Student: The target is an Lrp/AsnC family transcriptional regulator from Pseudomonadota, possibly just one domain of it: MDRKILQCLQHNARLSNADLAREVGLSPSACSRRVRDLEETGVIQRYAMLVDPVAAGMPVSVFINVALDKQVEQDLEAFETAIRALPEVMECYLMTGDSDYLLRVVASDVSAFKQFLMDQLTRIPGVANIRSSFALNQVKYLTALPLPE

The starting binder is a nanobody, numbered sequentially rather than by an antibody scheme: QVQLQESGGGLVQPGGSLRLSCAASGFTPEIESTGWFRQAPGKEREFVAASASMIGSTNYADSVKGRFTISTDNAKNTVYLQMNSLNSGDTAVYYCAASSEILVRGRRLEGYAYWGQGTQVTVSS

Where is the site?

Tutor: The binder's CDR3 pairs with the target strand running from Ala128 to Arg131 and reaches Asp69 in a loop. CDR2 rests against a target helix bearing Lys114, Leu117, Met118 and Thr122. All structures and binding effects here are computed, not measured.

Student: What happens with arginine in place of the binder's Gly111, in CDR3?

Tutor: Predicted affinity increases, and this becomes the baseline. Glycine has no lasting target contact, while arginine only grazes the target's Asn129, and binder Met54 loses touch with Leu117. These contacts hardly explain the gain.

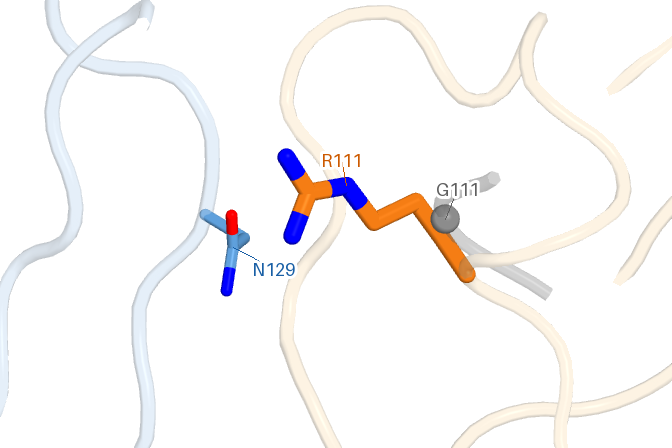
Arginine in place of Gly111 near Asn129, with the old side chain gray, the new one orange and target residues blue. Only one of the repeated predictions is pictured each time, with dashes for its possible hydrogen bonds; the description keeps to bonds found in a majority of the models.

Student: And valine in place of Arg105, also in CDR3?

Tutor: It ranks far worse. Arginine forms a salt bridge with the target's Asp69, whereas short, uncharged valine just brushes Ala128. Losing the charge pair is a plausible cause.

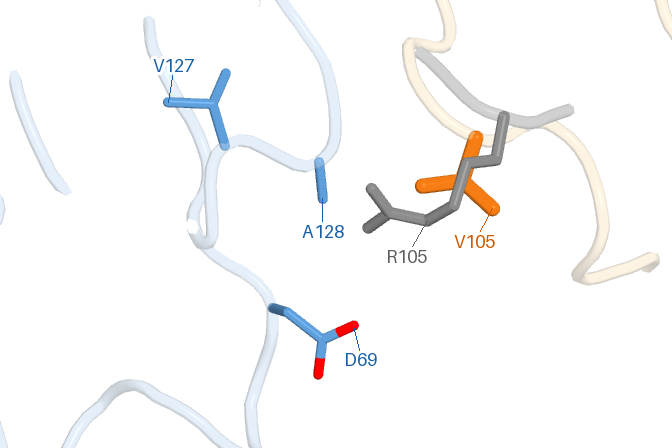
Valine in place of Arg105, with target Asp69, Val127 and Ala128.

Student: What about phenylalanine in place of Val104, with threonine in place of Arg105?

Tutor: The pair is predicted to be severely damaging. Val104 normally nestles against target Thr122, Val127 and Ala128, hydrogen bonding to Ala128 backbone to backbone. No reliable binding arrangement emerges now, so crowding by the ring and loss of the Asp69 bridge are both possible causes.

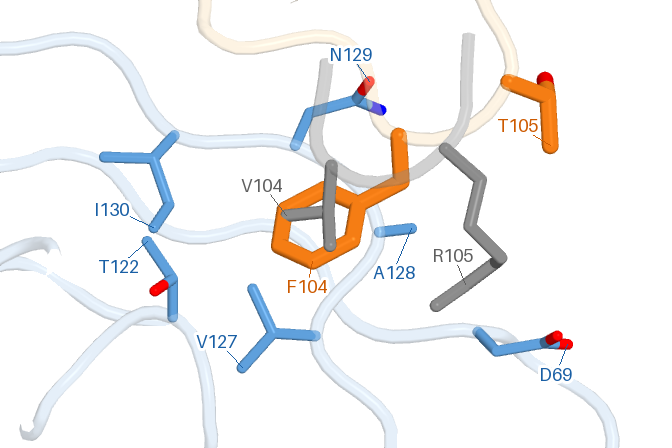
Phenylalanine and threonine in place of Val104 and Arg105, with target Asp69, Thr122 and Val127 to Ile130.

Student: How does glutamine in place of Ile55, in CDR2, fare?

Tutor: Predicted affinity decreases sharply. Isoleucine lies against Leu117, Met118 and Thr122 on the target helix, and with glutamine the binder's placement becomes uncertain. A polar amide probably suits this largely greasy patch poorly.

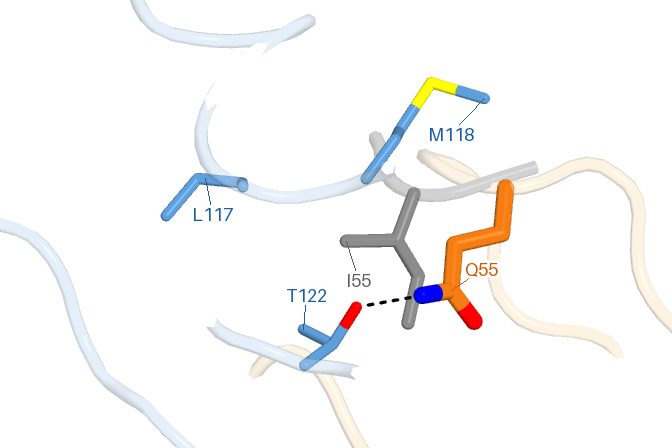
Glutamine in place of Ile55, with target Leu117, Met118 and Thr122.

Student: Next, aspartate in place of Ser100, in CDR3?

Tutor: It is predicted to be tolerated, with no clear gain, so the baseline stays. Serine's faint contact with target Arg131 becomes a salt bridge. The cost of stripping water from the charges may cancel their attraction.

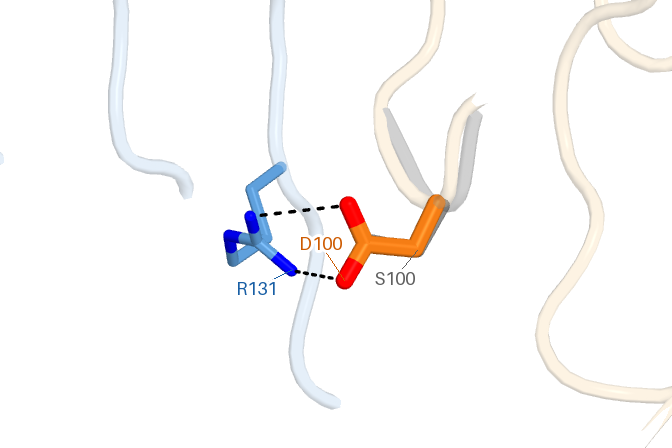
Aspartate in place of Ser100, with target Arg131.

Student: What of leucine in place of Met54 and tyrosine in place of Arg111?

Tutor: This design ranks far worse. In the baseline, Met54 leans on target Lys114 and Arg111 skims Asn129. The mutant has no dependable modelled complex, so I cannot separate the two effects.

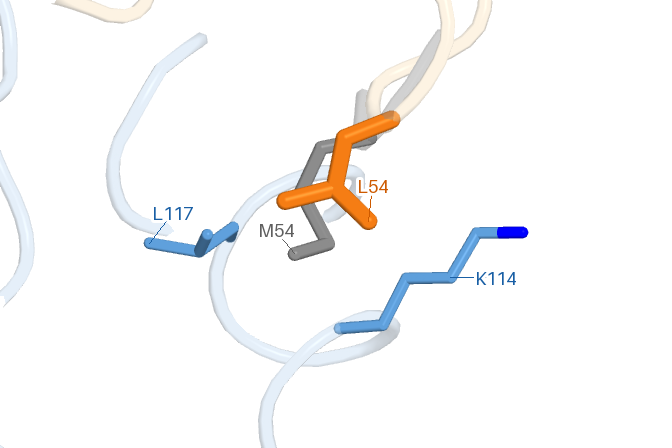
Leucine in place of Met54, with target Lys114 and Leu117.

Student: Suppose we have tyrosine in place of Ile55 and phenylalanine in place of Val104?

Tutor: Predicted affinity decreases steeply. Both original side chains are compact and branched, and both meet target Thr122. Aromatic rings may be too bulky there, though the binder's position is too uncertain to show a clash.

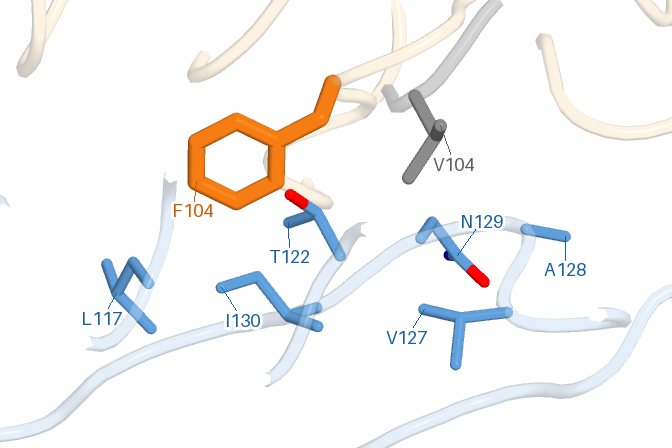
Phenylalanine in place of Val104, with target Leu117, Thr122 and Val127 to Ile130.

Student: And leucine in place of Met54, with threonine in place of Arg105?

Tutor: That ranks worse. Leucine keeps methionine's contact with target Lys114, but threonine trades the Asp69 salt bridge for a light touch on Ala128. Binder Ile55 also loses Leu117, while Arg111 settles against Asn129. The missing bridge may matter, as with valine at 105, but neither mutation is isolated.

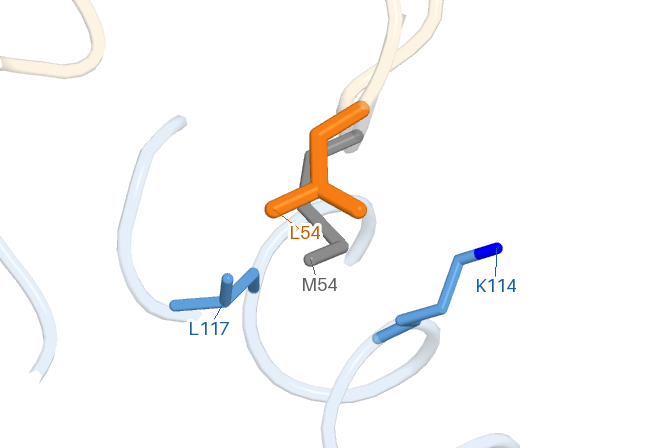
Leucine in place of Met54, with target Lys114 and Leu117.

Student: What does tryptophan in place of Met54 do alongside glutamine in place of Ile55?

Tutor: The combination is predicted to be very damaging. Both original residues rest on the target helix, and their replacements yield no trustworthy complex. Glutamine alone has that effect, so we learn little about tryptophan.

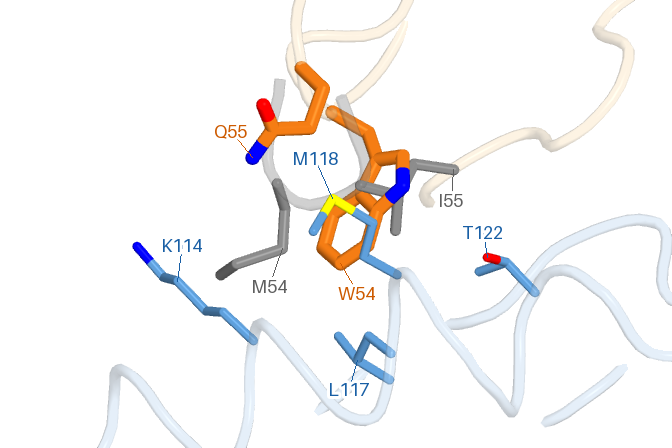
Tryptophan and glutamine in place of Met54 and Ile55, with target Lys114, Leu117, Met118 and Thr122.

Student: How about glycine in place of Leu103, in CDR3?

Tutor: Predicted affinity decreases greatly. Leucine lies against target Asn129, between binder residues that pair with the target's backbone. Glycine leaves the binding mode unresolved, perhaps because it removes that contact and loosens the strand.

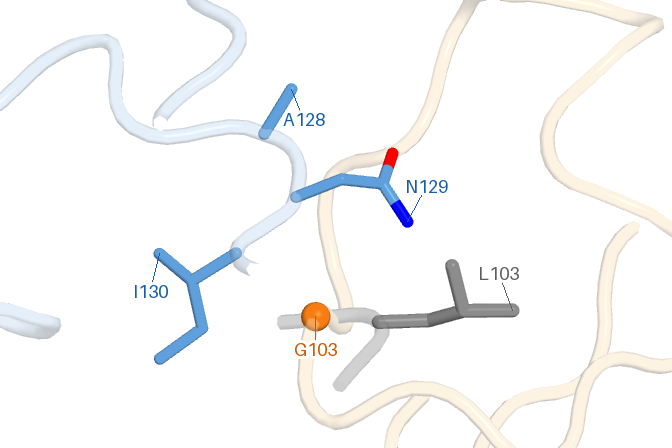
Glycine in place of Leu103, with target Ala128, Asn129 and Ile130.

Student: Then arginine in place of Gly56 and phenylalanine in place of Ile102?

Tutor: It ranks far worse. Gly56, in CDR2, just reaches target Met118, while Ile102, in CDR3, meets Ile130 through side-chain contact and backbone hydrogen bonding. Either larger residue might overfill its space, but no convincing complex is available to tell which.

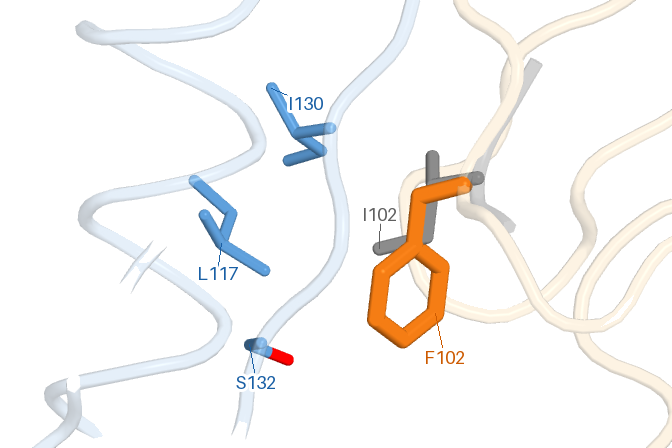
Phenylalanine in place of Ile102, with target Leu117, Ile130 and Ser132.

Student: What comes of aspartate in place of Glu101 and valine in place of Leu103?

Tutor: Together they are predicted to be advantageous, giving a new baseline. Aspartate keeps glutamate's hydrogen bond to target Asn129 and salt bridge to Arg131, and fits more closely against Asn129. Valine only skims Ala128 and Asn129. Binder Arg111 gains contact with Asn129, while Arg105 loses its Asp69 bridge. Shorter side chains may let the strands settle together, and valine favors strand geometry, but neither mutation can be credited alone.

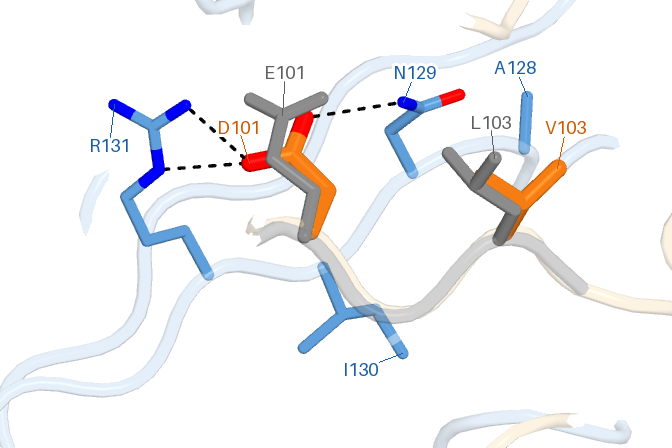
Aspartate and valine in place of Glu101 and Leu103, with target Ala128 to Arg131.

Student: And serine in place of Thr34, in CDR1, with aspartate in place of Arg107, in CDR3?

Tutor: Predicted affinity increases, and both mutations join the baseline. Neither position holds a persistent target contact before or after, though binder Ser100 gains a backbone hydrogen bond to Arg131. The effect may be indirect, through loop shape.

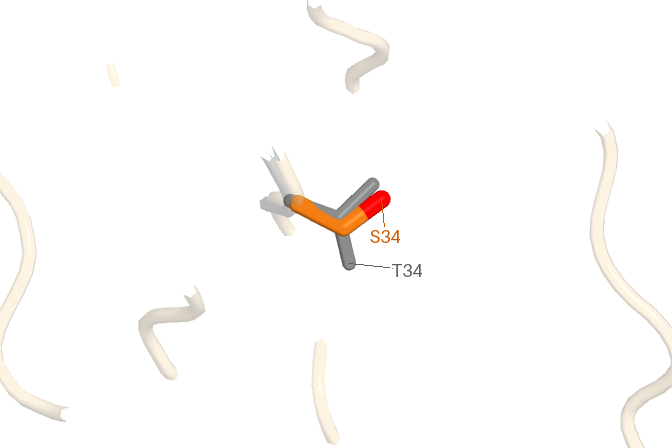
Serine in place of Thr34, with no target residue close enough to be drawn.

Student: What about glutamate in place of Asp101, with threonine in place of Arg111?

Tutor: This ranks far worse. In the current baseline, Arg111 bridges to target Asp69, hydrogen bonds to the Leu68 backbone and lies along Ala128 and Asn129. Threonine keeps only a backbone hydrogen bond to Asn129, and Ser100's bond to Arg131 disappears. Glutamate preserves aspartate's contacts, so losing arginine is the likelier cause, though it is not tested alone.

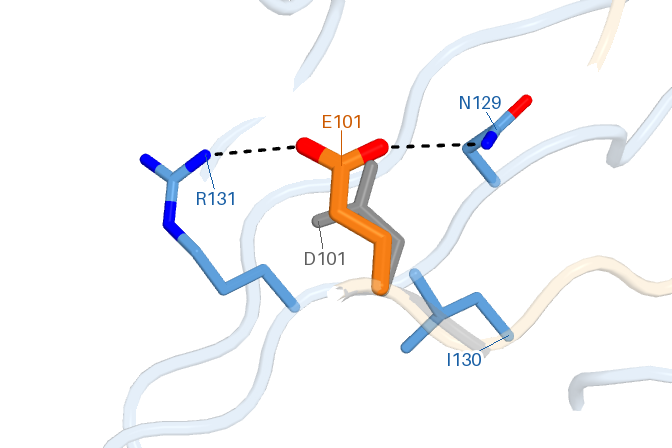
Glutamate in place of Asp101, with target Asn129, Ile130 and Arg131.

Student: How do alanine in place of Ser100 and lysine in place of Arg108 compare?

Tutor: The design ranks about the same, and the baseline stands. Alanine only brushes target Arg131, losing serine's backbone hydrogen bond. Lysine gives up a salt bridge that Arg108, in CDR3, makes with Asp69, while Ile55 gains contact with Thr122. Arg111 may be enough to satisfy Asp69.

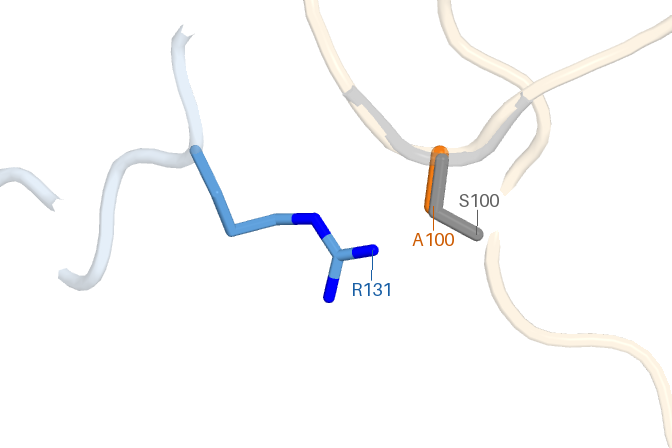
Alanine in place of Ser100, with target Arg131.

Student: And threonine in place of Ser100, with alanine in place of Val104?

Tutor: That is predicted to be strongly damaging. Threonine loses the bond to target Arg131. Alanine retains the backbone pairing with Ala128 and contact with Val127, but no longer reaches Thr122 or Ile130. Since position 100 accepts other substitutions, I suspect the space left unfilled at 104, although threonine may contribute.

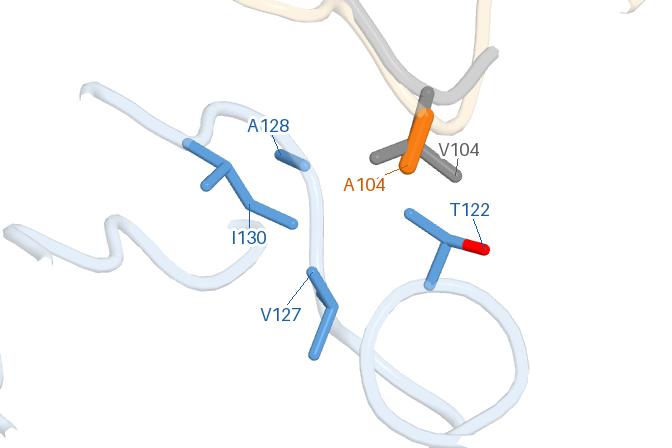
Alanine in place of Val104, with target Thr122, Val127, Ala128 and Ile130.

Student: Which design is best overall?

Tutor: The one carrying Ser34, Asp101, Val103, Asp107 and Arg111. It ranks far better than the start, and its interface is predicted with confidence: QVQLQESGGGLVQPGGSLRLSCAASGFTPEIESSGWFRQAPGKEREFVAASASMIGSTNYADSVKGRFTISTDNAKNTVYLQMNSLNSGDTAVYYCAASSDIVVRGDRLERYAYWGQGTQVTVSS

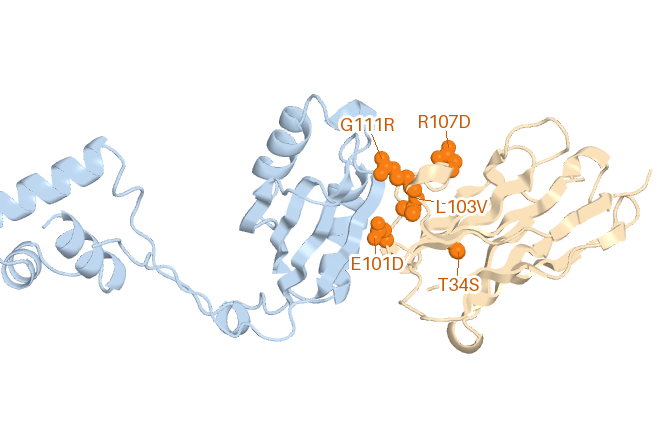
The final complex, with the target pale blue, the binder pale orange and side chains that differ from the start as orange spheres.

Student: So what does this target want from a binder?

Tutor: The predictions favor a CDR3 strand whose Ile102 and Val104 pair backbones with target Ile130 and Ala128, using medium-sized, branched hydrophobic side chains. They favor an acid at binder position 101 for Asn129 and Arg131, and an arginine within reach of Asp69, supplied by Arg105 early on and by Arg111 and Arg108 in the final design. In CDR2, Met54 and Ile55 provide nonpolar cover for the target helix. Position 100 is more forgiving.

They argue against glutamine at 55, glycine at 103, and removing the arginine that chiefly serves Asp69. Aromatics at 55, 102 or 104 and alanine at 104 also look risky, though that evidence comes only from paired mutations.